# Designing a minibinder against a bacterial DUF4258 domain-containing protein

Target sequence: MKIIRDCFGRSIRLTDERMAHILQHPEMIDMEAEIDRVLQSPSEVRLSRSDQSVQLFYEYYAKTRVGGKWLSVVVKYANDDGFVVTAYLTDRLKPGECIWPKK

Starting binder sequence: DFEEFYDLLADYLSGPGSRFTIEFKSDGTNYFLIVSRKGDKLYADLFNLSSDEFEIDEQEVDKSFFERYGLEPEDFQ

Structure prediction before any mutation:
Amino acid sequence: MKIIRDCFGRSIRLTDERMAHILQHPEMIDMEAEIDRVLQSPSEVRLSRSDQSVQLFYEYYAKTRVGGKWLSVVVKYANDDGFVVTAYLTDRLKPGECIWPKK
Amino acid sequence: DFEEFYDLLADYLSGPGSRFTIEFKSDGTNYFLIVSRKGDKLYADLFNLSSDEFEIDEQEVDKSFFERYGLEPEDFQ
């Protein structure tokens, strides 16, 4: 298990089980280090529309195994810490209130 | 109209490795759904936001899955 401090200074847990699940997706094999980086320094963080404890961290990568894609890292917060739910490559940011960068 | 549904979803899931996410509520439980396409088949990860567990983990899904949860193409915008 590793603990990543996000761009807000919050502690995010990423378990070995969760990372193994993410890396079962072939397009994610080379993205392990990028998950840490996106949490620490994303281009954008958006709130889930239905559950504000869920937040999506985004960064664009021009060269992935499947071309230029956004990396989305999904985090759920409980109290004063959070955990990684999953991570995936996408062409579109999920609609939601942008909370990062801060104003 | 299930064929139209798949066509719209496939257009949304551009290229290999792309995934689409949607949030919905069913029977009082919030879910975070991730859908991906591999060839002509769709796969889903379904995360239960009350239990903090995946109920479905990269399993092939068809029209009946989306109908069970009342999901329509408009829900994937």
């Amino acid at each position: 298990m590793k603990i990543i401090r996000d761009c807000f200074g919050r502690s995010i847990r990423l378990t070995d089980e969760r990372m193994a699940h993410i890396l079962q997706h072939p397009e994610m094999i080379d993205m392990e280090a990028e998950i840490d980086r996106v949490l620490q320094s994303p281009s954008e963080v958006r709130l889930s529309r239905s559950d504000q404890s869920v937040q999506l961290f985004y960064e664009y990568y021009a060269k992935t195994r499947v071309g230029g894609k956004w990396l989305s890292v999904v985090v759920k917060y409980a109290n004063d810490d959070g955990f990684v739910v999953t991570a995936y490559l996408t062409d579109r940011l999920k609609p939601g209130e942008c909370i990062w960068p801060k104003k | 109209d299930f064929e139209e549904f798949y066509d719209l979803l496939a257009d949304y899931l551009s290229g290999p490795g792309s995934r689409f996410t949607i949030e919905f509520k069913s029977d009082g439980t919030n879910y975070f759904l991730i859908v991906s396409r591999k060839g002509d088949k769709l796969y889903a990860d379904l995360f239960n936001l009350s239990s903090d567990e995946f109920e479905i983990d990269e399993q092939e899904v068809d029209k009946s899955f989306f109908e069970r949860y009342g999901l329509e193409p408009e829900d994937f915008q």

All structures and binding effects described here were computed, and none was measured.

## F54K

In the starting design, which served as the first baseline, binder F54 lay on strand 4 against target R18, H21 and V85. Changing it to lysine was predicted to weaken binding, and no reliable pose emerged. Lysine probably suited this site poorly because it removed an aromatic surface and put a positive charge near target R18.

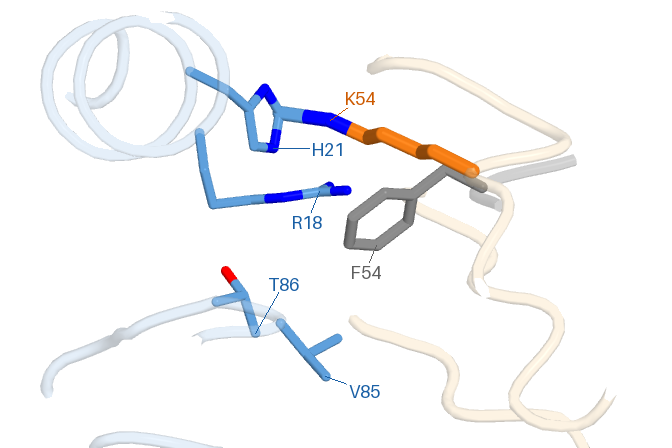
F54K near target R18, H21 and V85, with the old side chain gray, the new one orange and target residues blue. Dashes in these pictures mark polar contacts in a single prediction; some don't hold up in repeat predictions, and the text doesn't count them.

## I34R

Binder I34, on strand 2, packed against target T86. The arginine variant scored far below the baseline and could not be placed with confidence. A long, charged side chain was probably hard to accommodate where a compact hydrophobic one had fitted.

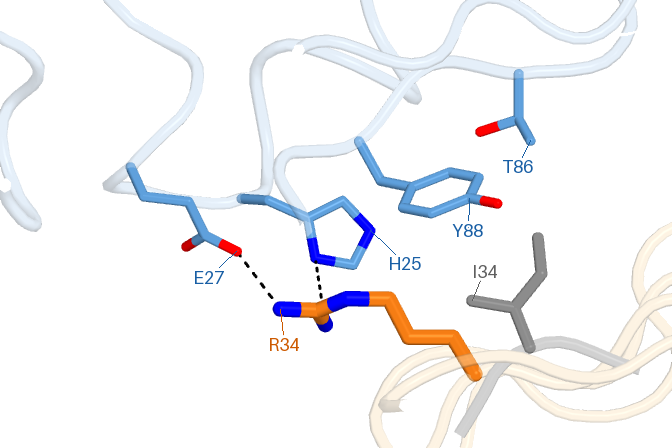
I34R with target H25, E27, T86 and Y88.

## E23Q + D45T

On binder strand 1, E23 hydrogen-bonded to the target's S48–S50 loop and formed a salt bridge with target K94. Binder D45, on strand 3, only grazed target H21 and H25. The double change was a predicted loss, with an uncertain pose. Glutamine could not preserve the salt bridge, but the threonine may also have contributed.

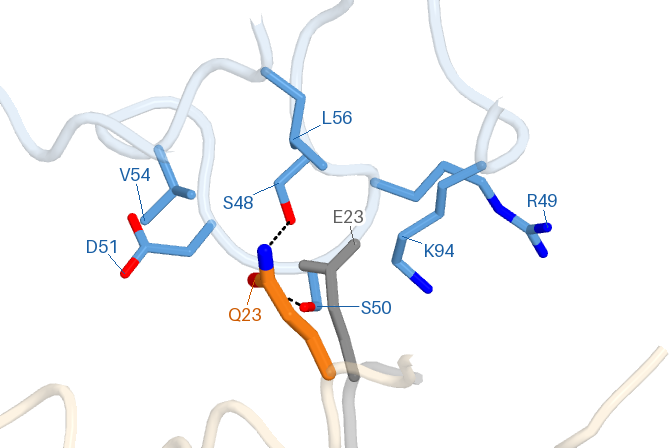
E23Q with target S48, R49, S50 and K94.

## S14H

Binder S14, in helix 1, hydrogen-bonded to target D91 and, through its backbone, to target K69. Histidine left predicted binding essentially unchanged, and the baseline was retained. The new residue only brushed those partners, suggesting that the serine's bonds were dispensable.

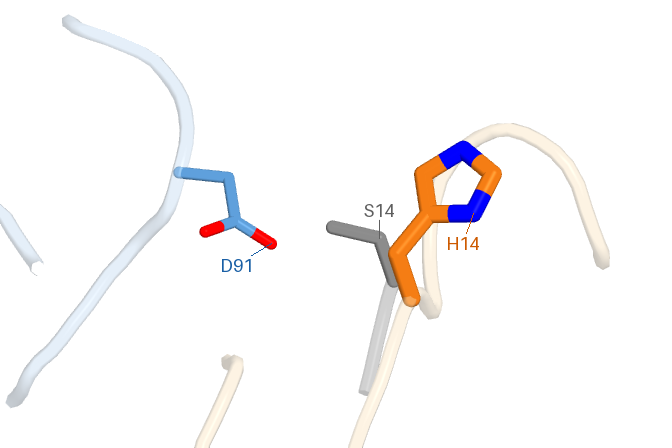
S14H beside target D91.

## S14A + F47M

This variant replaced binder S14, the partner of target K69 and D91, along with F47, which rested on target F83 and V85 from strand 3. It was a poorer predicted binder and had no dependable pose. Since histidine had been tolerated at position 14, the loss of aromatic packing at 47 was the likelier cause, although neither change was tested alone.

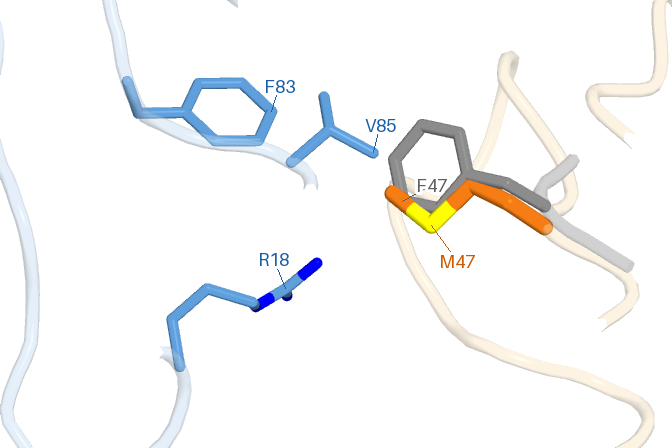
F47M with target R18, F83 and V85.

## S18G + E58D

Binder S18, in the loop before strand 1, hydrogen-bonded to target K69 and D91, while E58 on strand 4 bonded to target H25. Together the changes were predicted to strengthen binding, and the variant became the baseline.

Neither new residue made a firm contact, and binder S14 lost its bond to target D91. However, binder Y12 gained hydrogen bonds to target T90 and the D91 backbone, and the backbone of binder T21 bonded to target K94. A more flexible loop may have let these neighbors settle, though the effects of the two changes could not be separated.

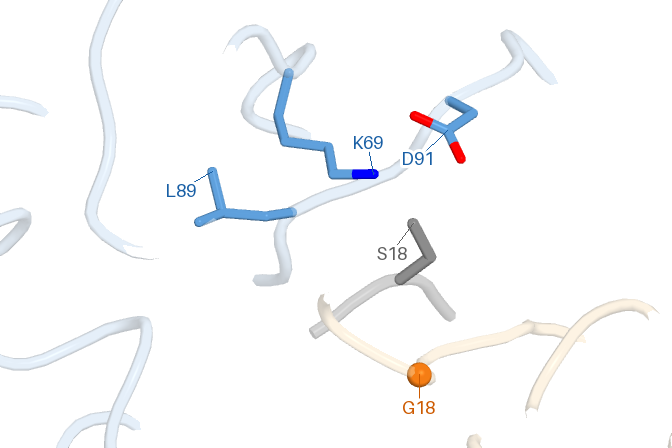
S18G with target K69, L89 and D91.

## K38Y

Binder K38, on strand 2, made only marginal contact with target H25. With tyrosine there, the design scored below the baseline. Y38 hydrogen-bonded to target E27, and binder E23 gained contacts with the target's S48–S50 loop, but the recently formed bonds of binder Y12 and T21 disappeared. The new contacts apparently did not repay that loss.

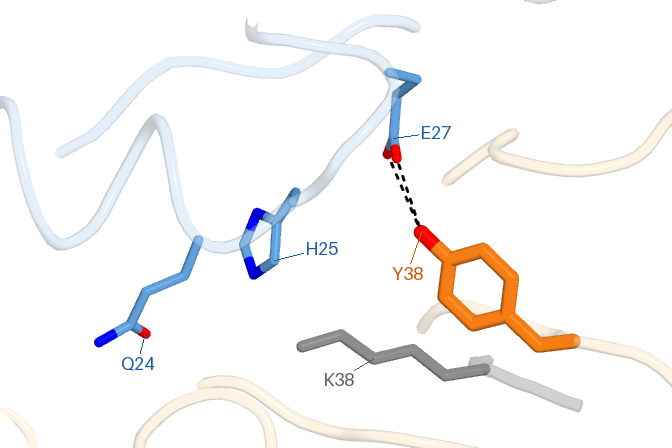
K38Y with target Q24, H25 and E27.

## Y12W

From helix 1, binder Y12 hydrogen-bonded to target T90 and the D91 backbone and packed on target D91 and R92. Tryptophan brought a large predicted loss. It kept no stable contact, and binder T21 and Q77 lost interactions with target K94 and P95. The larger ring, lacking a hydroxyl, probably could not reproduce tyrosine's combination of packing and hydrogen bonding.

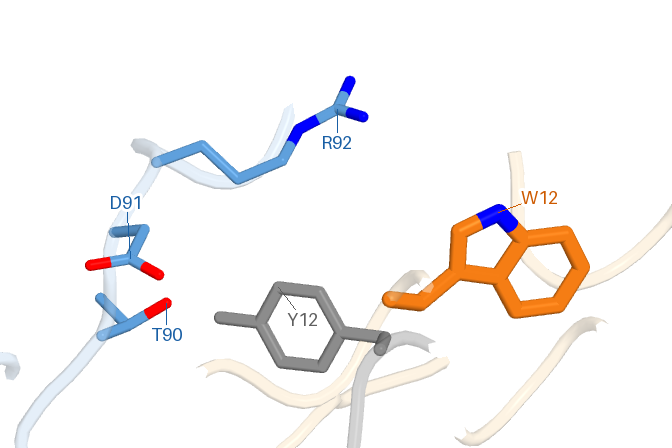
Y12W with target T90, D91 and R92.

## L49F + F54L + D57E + D58I

Binder L49, in a loop, packed on target D51 and V54 and made a backbone hydrogen bond to target K76. Along binder strand 4, F54 lay against target R18, D57 bonded to target H21 near the like-charged E17, and D58 skimmed target H21, Q24 and H25. The variant was predicted to bind far more weakly, and its pose was unresolved. Added bulk at 49 or the missing ring at 54 could have been responsible, but no single change could be blamed.

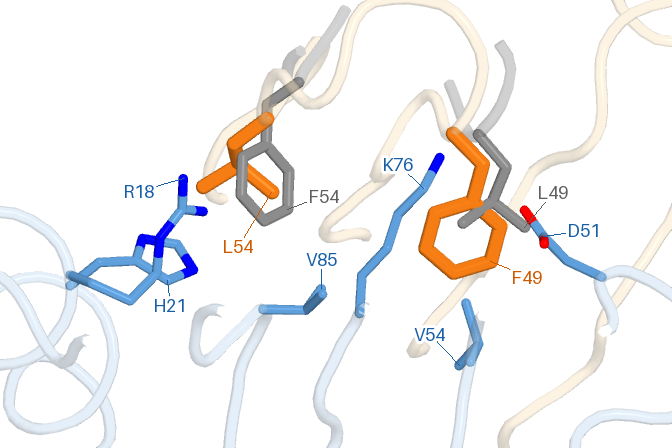
L49F + F54L with target R18, H21, D51, V54, K76 and V85.

## D52N

Binder D52, on strand 4, packed against target K76 and F83 and formed a salt bridge with that lysine. Asparagine gave a predicted gain and was carried forward. It kept the packing and replaced the salt bridge with a hydrogen bond, while binder E23 gained a bond to target S50. A neutral amide may have been cheaper to shield from water beside the phenyl ring while still satisfying the lysine.

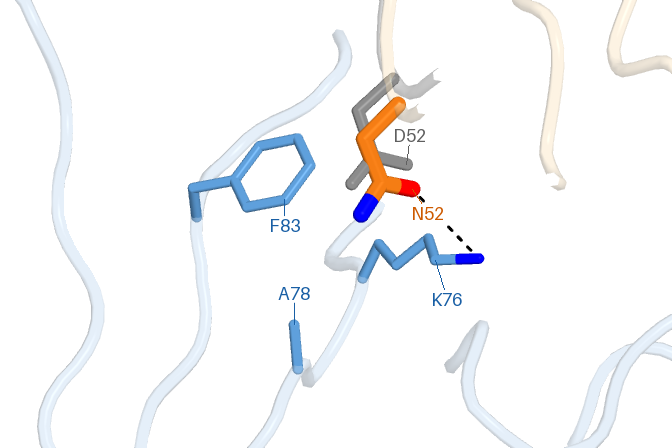
D52N with target K76, A78 and F83.

## G17A + R19F + F20N + T21S

Binder G17, in the loop, was loosely near target E27 and V66. On binder strand 1, R19 packed on target H25 and Y88 and bonded to the A87 backbone, F20 grazed target R92, and T21 engaged target Y88 and K94. The combination scored below the baseline.

The binder shifted, bringing A17 against target V66 and F19 against target E27, V66, K69 and the L89–D91 stretch. Binder S21 still held target Y88, but Y12 lost its hydrogen bonds and I34 left target T86. The new arrangement seemed to cost more than it supplied.

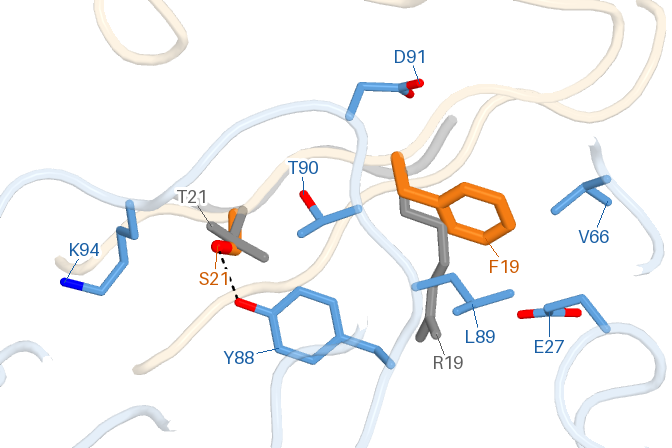
R19F + T21S with target E27, V66, Y88, L89, T90, D91 and K94, showing the old binder laid onto the new pose.

## R19F

Here binder R19, with its packing on target H25 and Y88 and its bond to the A87 backbone, was changed alone. Predicted binding weakened sharply. Phenylalanine packed on target H25, E27 and Y88 but could not make the side-chain hydrogen bond, and binder Y12 and T21 lost bonds to target T90, D91 and K94. With these neighbors, the ring apparently unsettled the surrounding polar contacts.

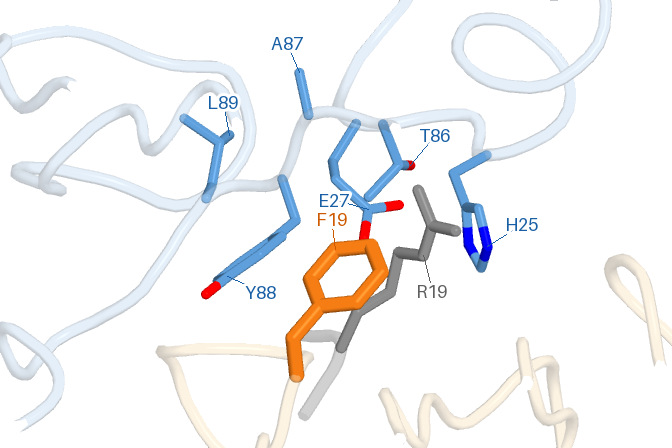
R19F with target H25, E27, A87 and Y88.

## F32M + Q77V

Binder F32, on strand 2, packed on target V74, and the terminal Q77 rested on target P95. This pair made a poorer predicted binder. M32 reached target V54 as well as V74, but V77 made only glancing contacts. Binder R19 gained hydrogen bonds, while Y12 lost its own and T21 stopped packing on target Y88. Those losses may have outweighed the gains, whichever change caused them.

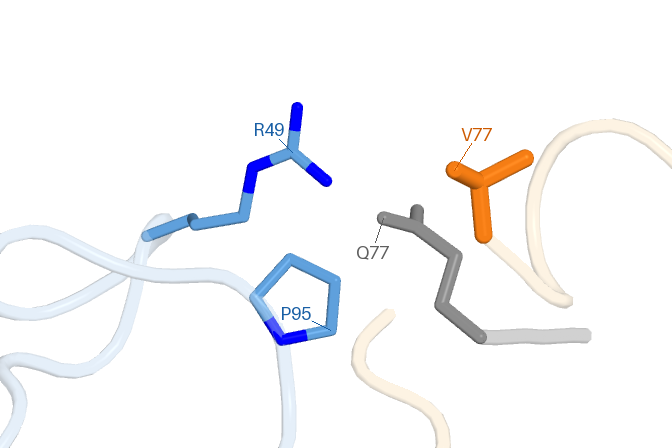
Q77V with target R49 and P95.

## P16K + S36R + L49Q + F54Y

Binder P16, in a loop, and S36, on strand 2, lay at the fringe of target V66 and H25, respectively. The backbone of binder L49 bonded to target K76, and F54 packed on target R18. The variant fell far below the baseline in predicted binding and yielded no trustworthy pose. The added positive charges or the polar residue at 49 might have interfered, but the cause remained open.

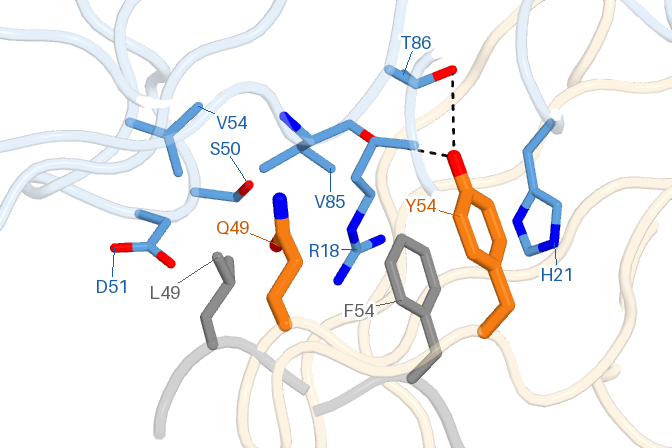
F54Y + L49Q with target R18, H21, D51, V54 and V85.

## R19F + I34L + F54Y + D57E

Binder R19 contacted target H25, A87 and Y88, I34 packed on target T86, and F54 lay against target R18. Binder D57 formed a salt bridge with target R18 and a hydrogen bond with H21, close to the like-charged E17. The variant was a better predicted binder, and all four changes entered the baseline.

Binder F19 spread across target H25, E27, M28, Y88 and L89, and L34 packed on target Y88. Binder Y54 stayed against target R18 and added a hydrogen bond to the V85 backbone, while E57 kept the salt bridge and packed on target H21. Because R19F alone had been a large predicted loss, its companions probably compensated for it or changed how the ring fitted. Each substitution at 19, 54 and 57 had appeared in a losing variant, showing how much context mattered.

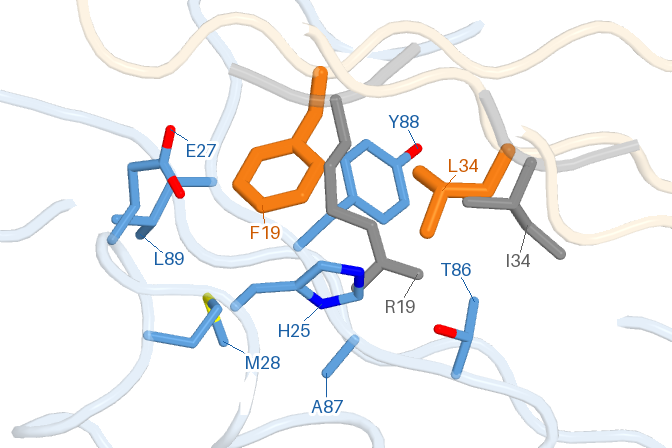
R19F + I34L with target H25, E27, M28, T86, Y88 and L89.

## Y54F + E57S

Binder Y54 packed on target R18 and bonded to the V85 backbone, while E57 paired with target R18 and lay against H21. Replacing both was predicted to weaken binding greatly. F54 still packed on target R18 and V85 but had no hydroxyl to offer, and S57 scarcely reached target H21. The lost hydrogen bond and salt bridge plausibly explained the result, in unknown proportions.

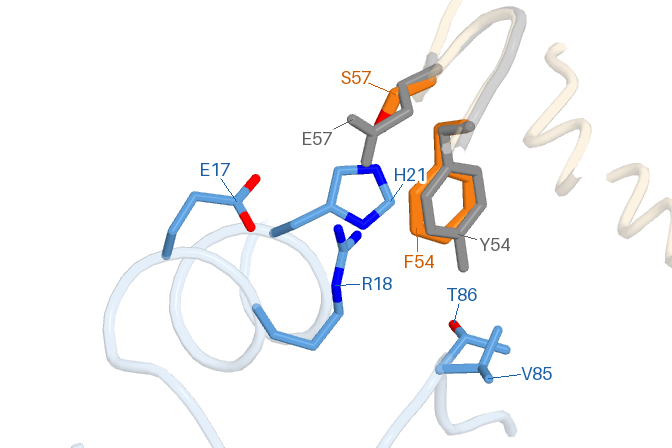
Y54F + E57S with target E17, R18, H21 and V85.

## D45K

In this baseline, binder D45 on strand 3 hydrogen-bonded to target H21. Lysine produced a large predicted loss and left the pose undefined. Reversing the charge and lengthening the side chain probably disrupted a close polar fit beside the histidine.

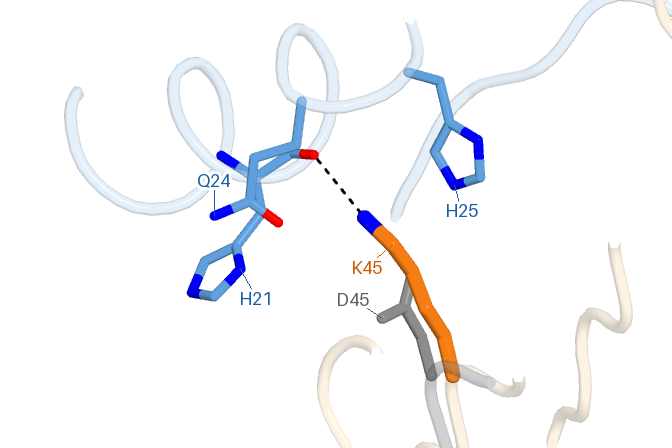
D45K with target H21, Q24 and H25.

## F19Q

Binder F19 packed on target H25, E27, M28, Y88 and L89. The glutamine variant scored above the baseline and replaced it. Q19 kept only the packing on target H25, E27 and Y88, and binder Y12 left target R92. Nearby, however, the backbones of binder G18 and R37 gained hydrogen bonds to target E27 and H25, respectively, and binder K38 packed on that histidine. The slimmer, polar side chain may have let its neighbors approach more closely.

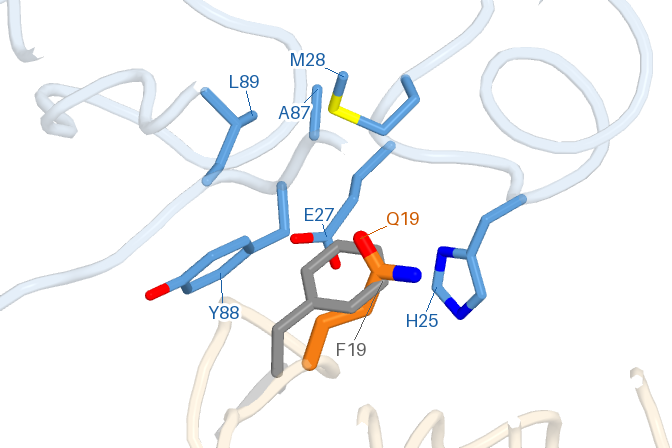
F19Q with target H25, E27, M28, Y88 and L89.

## The resulting design

The best design had this sequence: DFEEFYDLLADYLSGPGGQFTIEFKSDGTNYFLLVSRKGDKLYADLFNLSSNEYEIEDQEVDKSFFERYGLEPEDFQ

It carried S18G + R19Q + I34L + D52N + F54Y + D57E + E58D. It was a far better predicted binder than the starting design, and its interface was modelled with confidence.

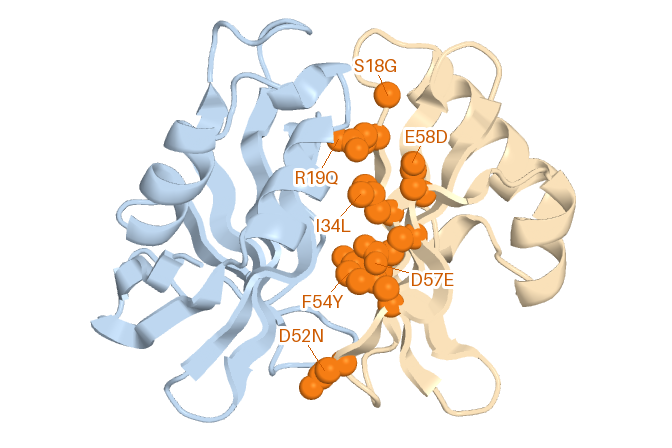
The final complex, with the target pale blue, the binder pale orange and side chains that differ from the start shown as orange spheres.

## What the target wants from a binder

The predictions favored hydrophobic packing on the target's strands: binder F32 on target L56 and V74, L34 on target Y88, and F47 on target F83 and V85. Around this packing, they favored well-fitted polar groups. Binder Y12 bonded to target T90 and D91, T21 and E23 engaged target Y88, K94 and the S48–S50 loop, and D45 bonded to target H21. A neutral amide suited binder position 52 beside target K76 and F83, and glutamine outperformed phenylalanine at 19. Tyrosine at 54 and glutamate at 57 were favored together around target R18, although their support, like that for G18, L34 and D58, came from combined changes.

The predictions argued against positive charge at binder positions 34, 45 and 54, tryptophan at 12, tyrosine at 38, and phenylalanine at 19 without accompanying changes. They also cautioned against buying a local contact at the expense of the Y12 hydrogen bonds, which repeatedly vanished in poorer predicted binders.